Client: The target is a Vgr related protein from Sphingomonas.

Target sequence: MNTSTSTSVGTAKGTRRKLTEGEKRLARSVYRDSINLDAVEVRRKKWAFFQPRHVAMAPSGHIHLHPDSPLWTEDFSHGGLGTRGLFIHELCHVWQTQRGVYLPLARHPFCRYSYTIKPGWRFQQYGLEQQAEIVRHAYLLREGYTVPGAPSLGLYDSILSVFR

Starting minibinder sequence: QDEEVARMLGNMLIFIYALVKKFAKKNGLSEKTMKKLMLEILLPLKDYYKDDPDKAAVLQDFIDSYKEDQ

Folding the sequences together gives this model.
């Protein structure tokens, strides 16, 4: 790419961008065709006025970060494992929204993040935050990293068939 | 851990916010009044968790973010 231009500008605070091609490839490697990726924005603005610097939020089909967030990146797919895991987690909430879940009210105050893989349970029988963590953990395991307390990657295969 | 606590408290606040917005719209309350109601929830919640340093610190981050918008 031509790097000599002085007009190569990142996403200004308070503005938004679409997913990069790298981000779309990463998303498809996990979610296949389950997400309308062209509809997704990464917004460098708070979703709600109380959103802190260190918390990403995706309650409306887009990923919001505080303008001064240290999590902000122009391409999540270029980040380390934590950054890519965060992206995969938030995309689960995008998927849920595109399937008609109204996350602000459906994620009640006592939603659990921890889970146990239960034989015969389908993906959508887990809680909304459990679903996002299941996908993130499976992704981390696929990338060869240890997830404390997680079962082997093979146990995730049938539950993640929801995206095949 | 701190990230999971932040997400849990964030989801709780998003839920409360959705209810407060519906209430404010139904009753013709200003955005300023709605934001004040959210602060009135955050401050007692932080006090409730004053002996839990992880939750108190996360709630302070939410309060600080609220104040940036004032």
């Amino acid at each position: 790419m031509n790097t000599s231009t002085s007009t190569s500008v990142g996403t200004a605070k308070g503005t938004r961008r679409k997913l990069t091609e790298g981000e779309k490839r990463l998303a498809r490697s996990v979610y296949r065709d389950s997400i309308n990726l062209d509809a997704v924005e990464v917004r460098r603005k708070k979703w709600a006025f109380f959103q802190p610097r260190h918390v990403a939020m995706a309650p409306s089909g887009h990923i919001h970060l505080h303008p001064d967030s240290p999590l902000w990146t122009e391409d999540f797919s270029h980040g380390g494992l934590g950054t890519r895991g965060l992206f995969i987690h938030e995309l689960c909430h995008v998927w849920q929204t595109q399937r008609g879940v109204y996350l602000p009210l459906a994620r009640h105050p006592f939603c659990r993040y921890s889970y146990t893989i239960k034989p015969g349970w389908r993906f959508q029988q887990y809680g909304l935050e459990q679903q996002a963590e299941i996908v993130r953990h499976a992704y981390l395991l696929r990338e060869g990293y240890t997830v404390p307390g997680a079962p082997s990657l093979g146990l995730y295969d049938s539950i993640l068939s929801v995206f095949r | 851990q701190d990230e999971e606590v932040a997400r849990m408290l964030g989801n709780m606040l998003i839920f409360i916010y959705a209810l407060v917005k519906k209430f404010a719209k139904k009753n013709g309350l200003s955005e300023k009044t709605m934001k004040k109601l959210m602060l009135e929830i955050l401050l007692p919640l932080k006090d409730y968790y004053k002996d839990d340093p992880d939750k108190a610190a996360v709630l302070q981050d939410f309060i600080d973010s609220y104040k940036e918008d004032q």

Consultant: All structures and binding outcomes here are computed estimates, and none has been measured.

Client: In the first round, is binding lower or higher after Y17L?

Consultant: Much lower, by prediction. The binder's Tyr17, on helix 1, rests against a target loop made of Trp47, Ala48, Phe49 and Phe50. With leucine, no reliable bound arrangement emerges. The smaller side chain may cover too little of that aromatic patch in this particular design. The starting sequence remains the baseline.

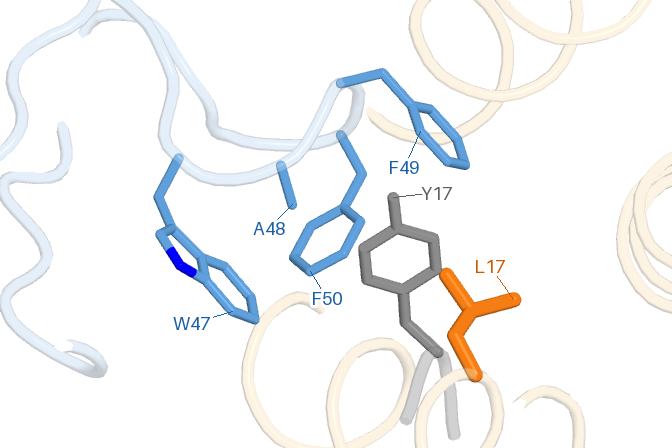
Y17L beside target Trp47, Ala48, Phe49 and Phe50, with the old side chain gray, the new one orange and the target's residues blue. Here and below, any dashes link polar atoms that lie close in one sampled model; the discussion ignores those that don't recur across predictions.

Client: What consequence does N11Q/I14L/F15L have?

Consultant: Predicted binding becomes far weaker. On binder helix 1, Asn11 hydrogen-bonds to target Arg107, Tyr113 and Glu129, Ile14 nestles among target Trp47, Phe50, Met57 and Pro104, and Phe15 covers target Leu105 and Pro109. The variant cannot be placed with confidence. Each mutation preserves polar or hydrophobic character, so shape may matter, but their effects cannot be separated.

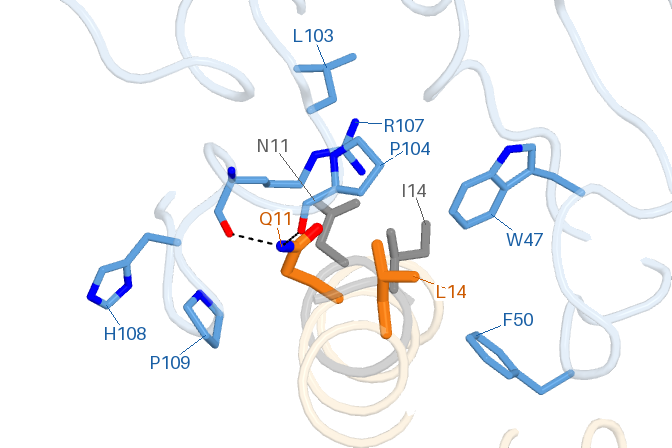
N11Q and I14L near target Trp47, Phe50, Pro104 and Arg107.

Client: What's the binding outcome of S65L?

Consultant: A large predicted reduction. Ser65, on binder helix 3, hydrogen-bonds to target Lys46 and the backbone of target Phe49 and Gln51, while touching Phe50. Leucine has no hydroxyl and needs more room, which probably explains why the variant finds no convincing fit.

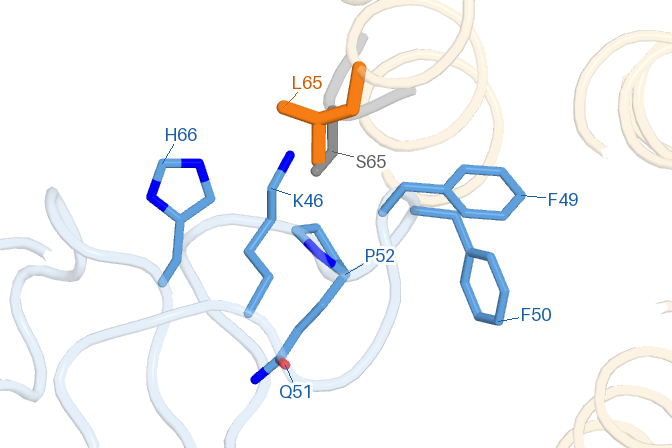
S65L, with the variant laid onto the earlier design's pose, near target Lys46, Phe49, Phe50 and Gln51.

Client: Imagine the baseline with only R7K/F15V changed. How would its affinity compare?

Consultant: Lower affinity is expected. Arg7, on binder helix 1, forms a salt bridge with target Glu90, hydrogen-bonds to His89 and leans on Tyr113. Lysine keeps the charge but offers fewer hydrogen bonds, and valine may not reach the surface that binder Phe15 covers. Either could contribute, though the new contacts are uncertain.

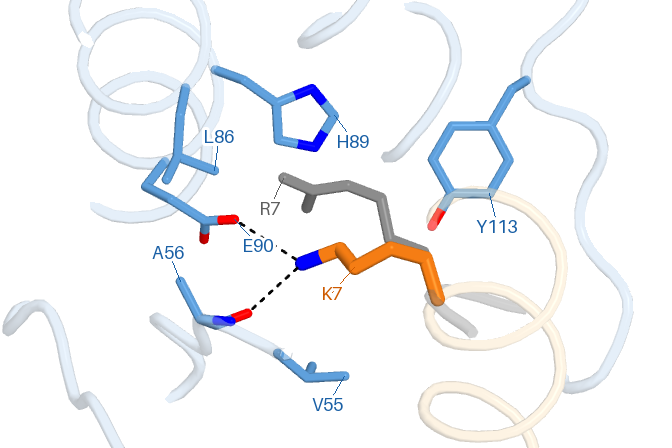
R7K near target Leu86, His89, Glu90 and Tyr113.

Client: Does binding go up or down with E4S/D61P?

Consultant: Sharply down in the prediction, with no dependable placement. Glu4, on binder helix 1, lies against target Tyr113, while Asp61, on helix 3, only grazes target Pro52. Proline could distort that helix, but shortening the binder's Glu4 may also cost something.

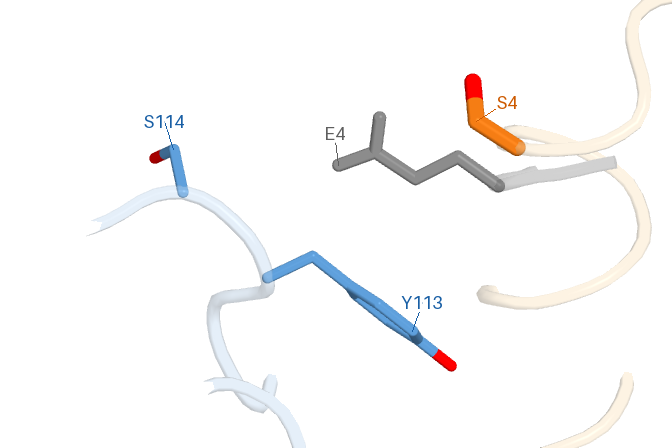
E4S beside target Tyr113 and Ser114.

Client: What does Y17M/D69S do to binding?

Consultant: It is predicted to become far weaker. The binder gives up both the Tyr17 ring and Asp69 on helix 3, which pairs with target Lys46 and touches Phe49. Serine cannot supply that negative charge. No trustworthy complex emerges, and neither mutation can be blamed alone.

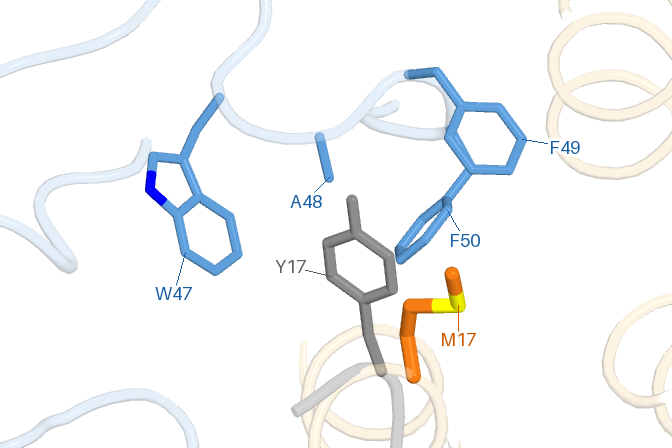
Y17M beside target Trp47, Ala48, Phe49 and Phe50.

Client: What's the outcome of M8Y/F15S/E68R?

Consultant: A reduction in modelled binding, with the bound position unresolved. Met8, on binder helix 1, only brushes target Pro109 and Tyr113. Glu68, on binder helix 3, forms salt bridges with target Lys46 and Arg53 and a hydrogen bond with His66. Arginine there would plausibly be repelled, while serine at binder position 15 removes a hydrophobic ring.

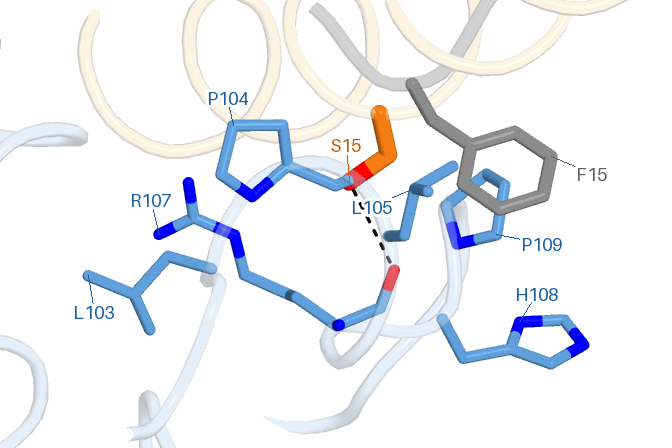
F15S near target Leu105, His108 and Pro109.

Client: Suppose a version differs from the baseline only by R7I/M34V. How does it compare?

Consultant: Its predicted affinity is much lower, and it settles into no clear position. Isoleucine cannot reproduce the binder's Arg7 bonds to target His89 and Glu90. Met34, on binder helix 2, makes only glancing contact with target Phe49, so the arginine is the likelier loss, though this round does not isolate it.

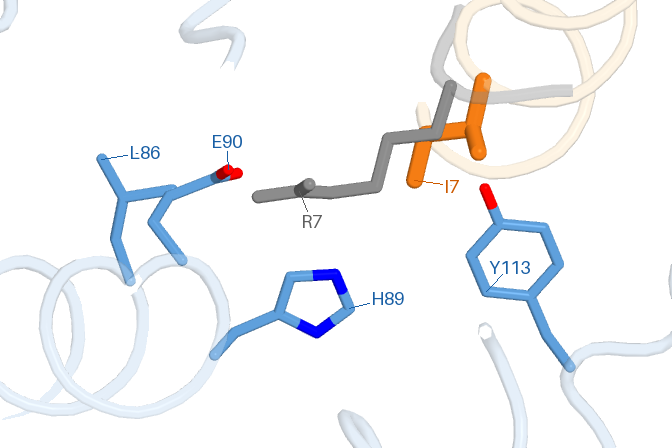
R7I near target Leu86, His89, Glu90 and Tyr113.

Client: Is binding lower or higher after I14T?

Consultant: Higher, by prediction, and this becomes the baseline. The binder's Thr14 keeps isoleucine's contacts with target Trp47 and Pro104 but drops those with Phe50 and Met57. A smaller, more polar side chain that still branches near the backbone may sit more comfortably here. The contacts alone don't explain the gain.

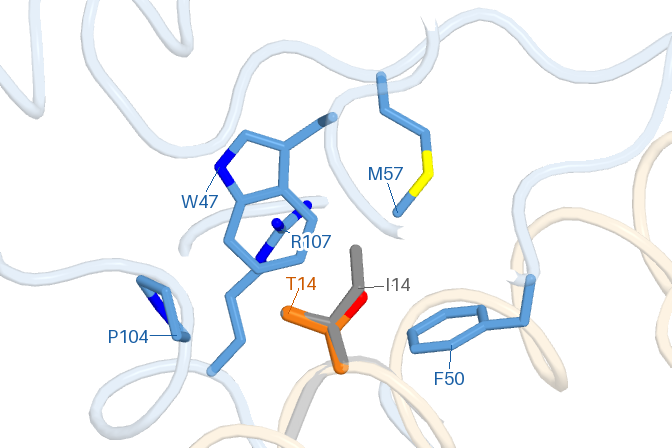
I14T among target Trp47, Phe50, Met57, Pro104 and Arg107.

Client: What consequence does M8Q/A18V/P44L have?

Consultant: Modelled binding becomes stronger, so all three are carried forward. Binder Met8 touches target Phe110 in the Thr14 design, whereas Gln8 lies against target Tyr113. Val18, on binder helix 1, meets target Leu105 as alanine does, perhaps more snugly. Position 44, on binder helix 2, has no lasting target contact either way, but replacing proline may steady the helix. The gain belongs to the combination, and comes although binder Asn11 loses its hydrogen bond to target Arg107.

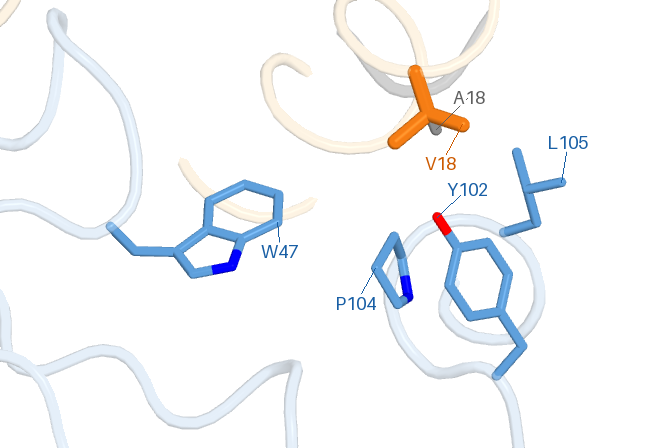
A18V near target Trp47, Tyr102, Pro104 and Leu105.

Client: What's the binding outcome of L13R/V18A/E68M?

Consultant: A steep predicted drop, leaving no credible bound arrangement. Leu13, on binder helix 1, sits against target Phe50, where a charge is probably unwelcome. Methionine cannot keep the binder's Glu68 salt bridges to target Lys46 and Arg53, and alanine offers target Leu105 less surface than valine does. Any of these may contribute.

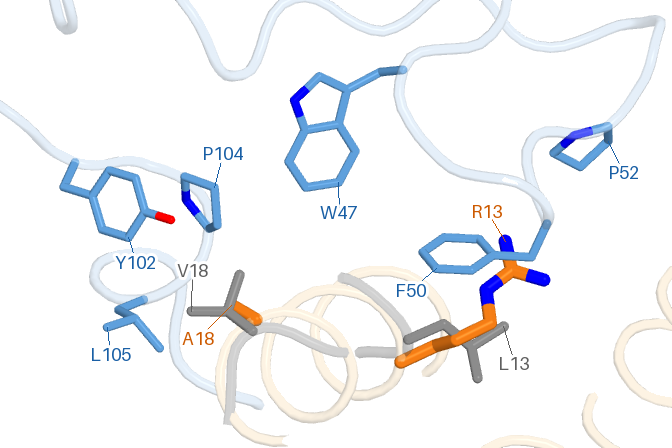
V18A and L13R near target Trp47, Phe50, Pro52 and Leu105.

Client: Picture the baseline with just L42D. How would its affinity compare?

Consultant: It is expected to be lower. Neither side chain at this spot on binder helix 2 consistently touches the target. Elsewhere, binder Met34 loses contact with target Phe49, and binder Tyr66 gains one with target Phe50. Aspartate may disturb the binder's own packing and shift the interface indirectly.

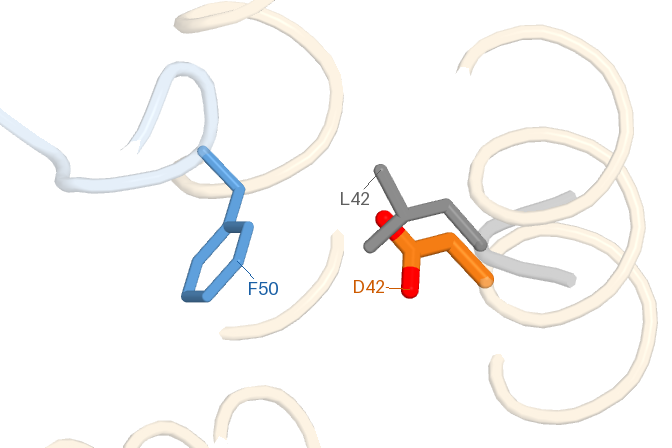
L42D shown with target Phe50.

Client: Is binding weaker or stronger with N11Y/K35M/D69Y?

Consultant: Far weaker in the prediction, with no reliable placement. In the baseline, binder Asn11 hydrogen-bonds to target Tyr113 and Glu129, binder Lys35 on helix 2 rests on target Phe49, and binder Asp69 pairs with target Lys46. One tyrosine may crowd a polar site and the other removes a charge, but their shares, and methionine's, are unknown.

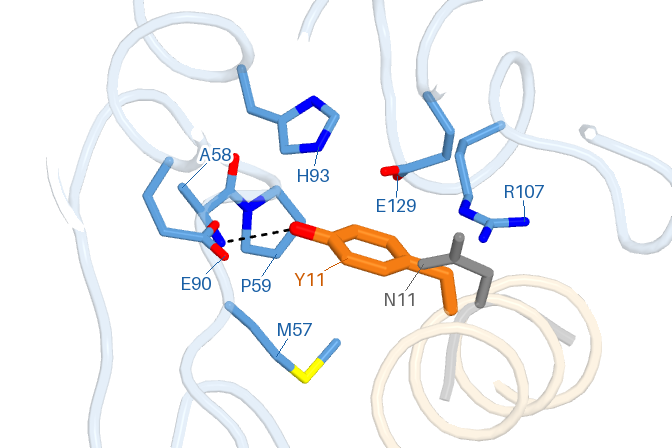
N11Y near target Met57, Glu90, His93, Arg107 and Glu129.

Client: How does E4M/Y17Q affect binding?

Consultant: Computed binding becomes weaker. The binder's Met4 touches target Tyr113, as glutamate does. Its Gln17 keeps only target Phe50, losing tyrosine's contacts with Trp47, Ala48 and Phe49. That suggests a polar amide suits this hydrophobic patch poorly, although E4M could also play a part.

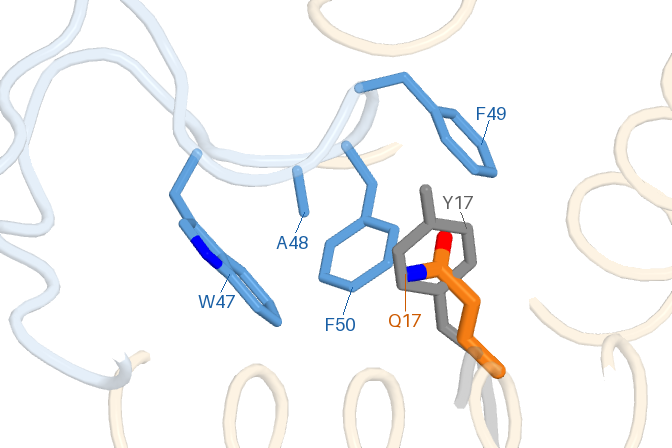
Y17Q beside target Trp47, Ala48, Phe49 and Phe50.

Client: What comes of R7Y/N11M?

Consultant: A large reduction in predicted binding. The binder's Tyr7 hydrogen-bonds to target Glu90 and still touches Tyr113, but the salt bridge and the His89 contacts are gone. Its Met11 lies against target Arg107 and Glu129 without asparagine's hydrogen bonds. Filling this polar region apparently cannot replace matching its chemistry.

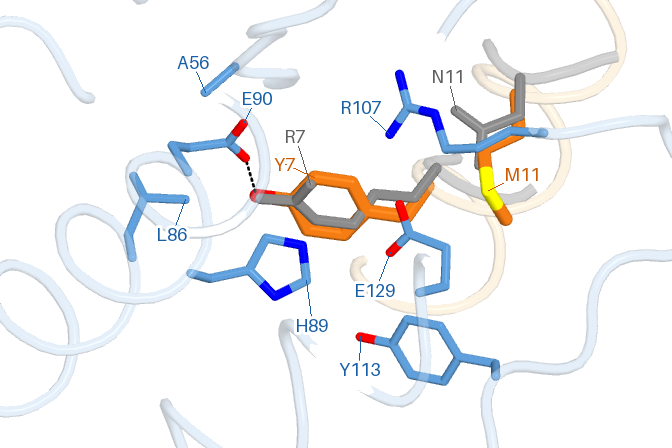
R7Y and N11M near target His89, Glu90, Arg107, Tyr113 and Glu129.

Client: Imagine the baseline altered only by Y17L/D54L. How would its affinity compare?

Consultant: Higher affinity is predicted, and both mutations are kept. The binder's Leu17 holds target Phe49 and Phe50 while letting go of Trp47 and Ala48. Position 54, on binder helix 3, makes no persistent target contact before or after. Binder Asp61 now rests on target Pro52, and binder Glu4 leaves target Tyr113.

Y17L alone is very damaging in the starting design, so context matters. D54L, the mutations already adopted, or both may make the difference, and the contacts don't settle which.

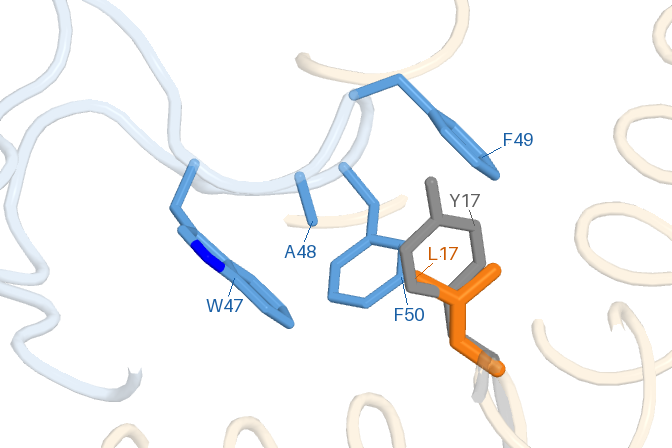
Y17L beside target Trp47, Ala48, Phe49 and Phe50.

Client: Which design is best overall?

Consultant: The one carrying M8Q/I14T/Y17L/A18V/P44L/D54L. It is predicted to bind far better than the start, with a confidently modelled interface.

Final sequence: QDEEVARQLGNMLTFILVLVKKFAKKNGLSEKTMKKLMLEILLLLKDYYKDDPLKAAVLQDFIDSYKEDQ

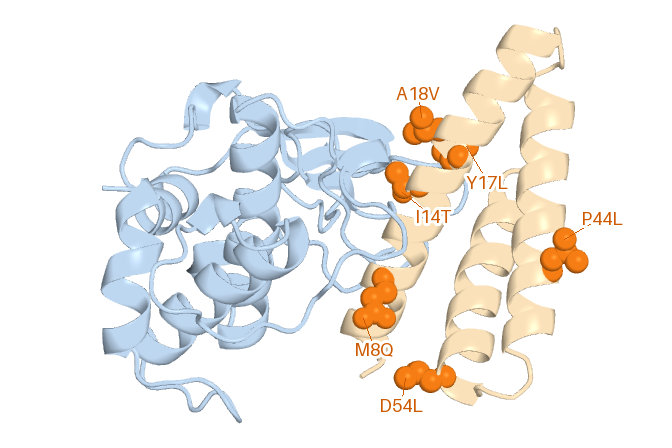
The whole final complex, with the target pale blue, the binder pale orange and the side chains that differ from the start as orange spheres.

Client: What does this target want from a binder?

Consultant: The predictions favor hydrophobic packing supported by two polar sites. At one, binder helix 1 offers Arg7 to target His89 and Glu90, and the short amide of Asn11 to target Tyr113 and Glu129. At the other, binder helix 3 sets the small hydroxyl of Ser65 against the target loop around Lys46. The binder's acidic Glu68 and Asp69 pair with that lysine, and Glu68 also reaches target Arg53.

Target Phe49 and Phe50 gather mostly hydrophobic partners, including binder Leu13, Leu17, Met34, Met38, Phe62 and Tyr66, while binder Phe15 and Val18 cover target Leu105. Threonine is favored over isoleucine at binder position 14, the only gain traced to a single mutation. Position 17 accepts tyrosine or, depending on the rest of the sequence, leucine.

The predictions argue against bulk at binder position 65 and aspartate at 42. Less directly, since the mutations come in groups, they also discourage replacing Arg7 or Asn11, shrinking Phe15, putting a charge at 13, removing the acids at 68 and 69, and introducing proline into helix 3.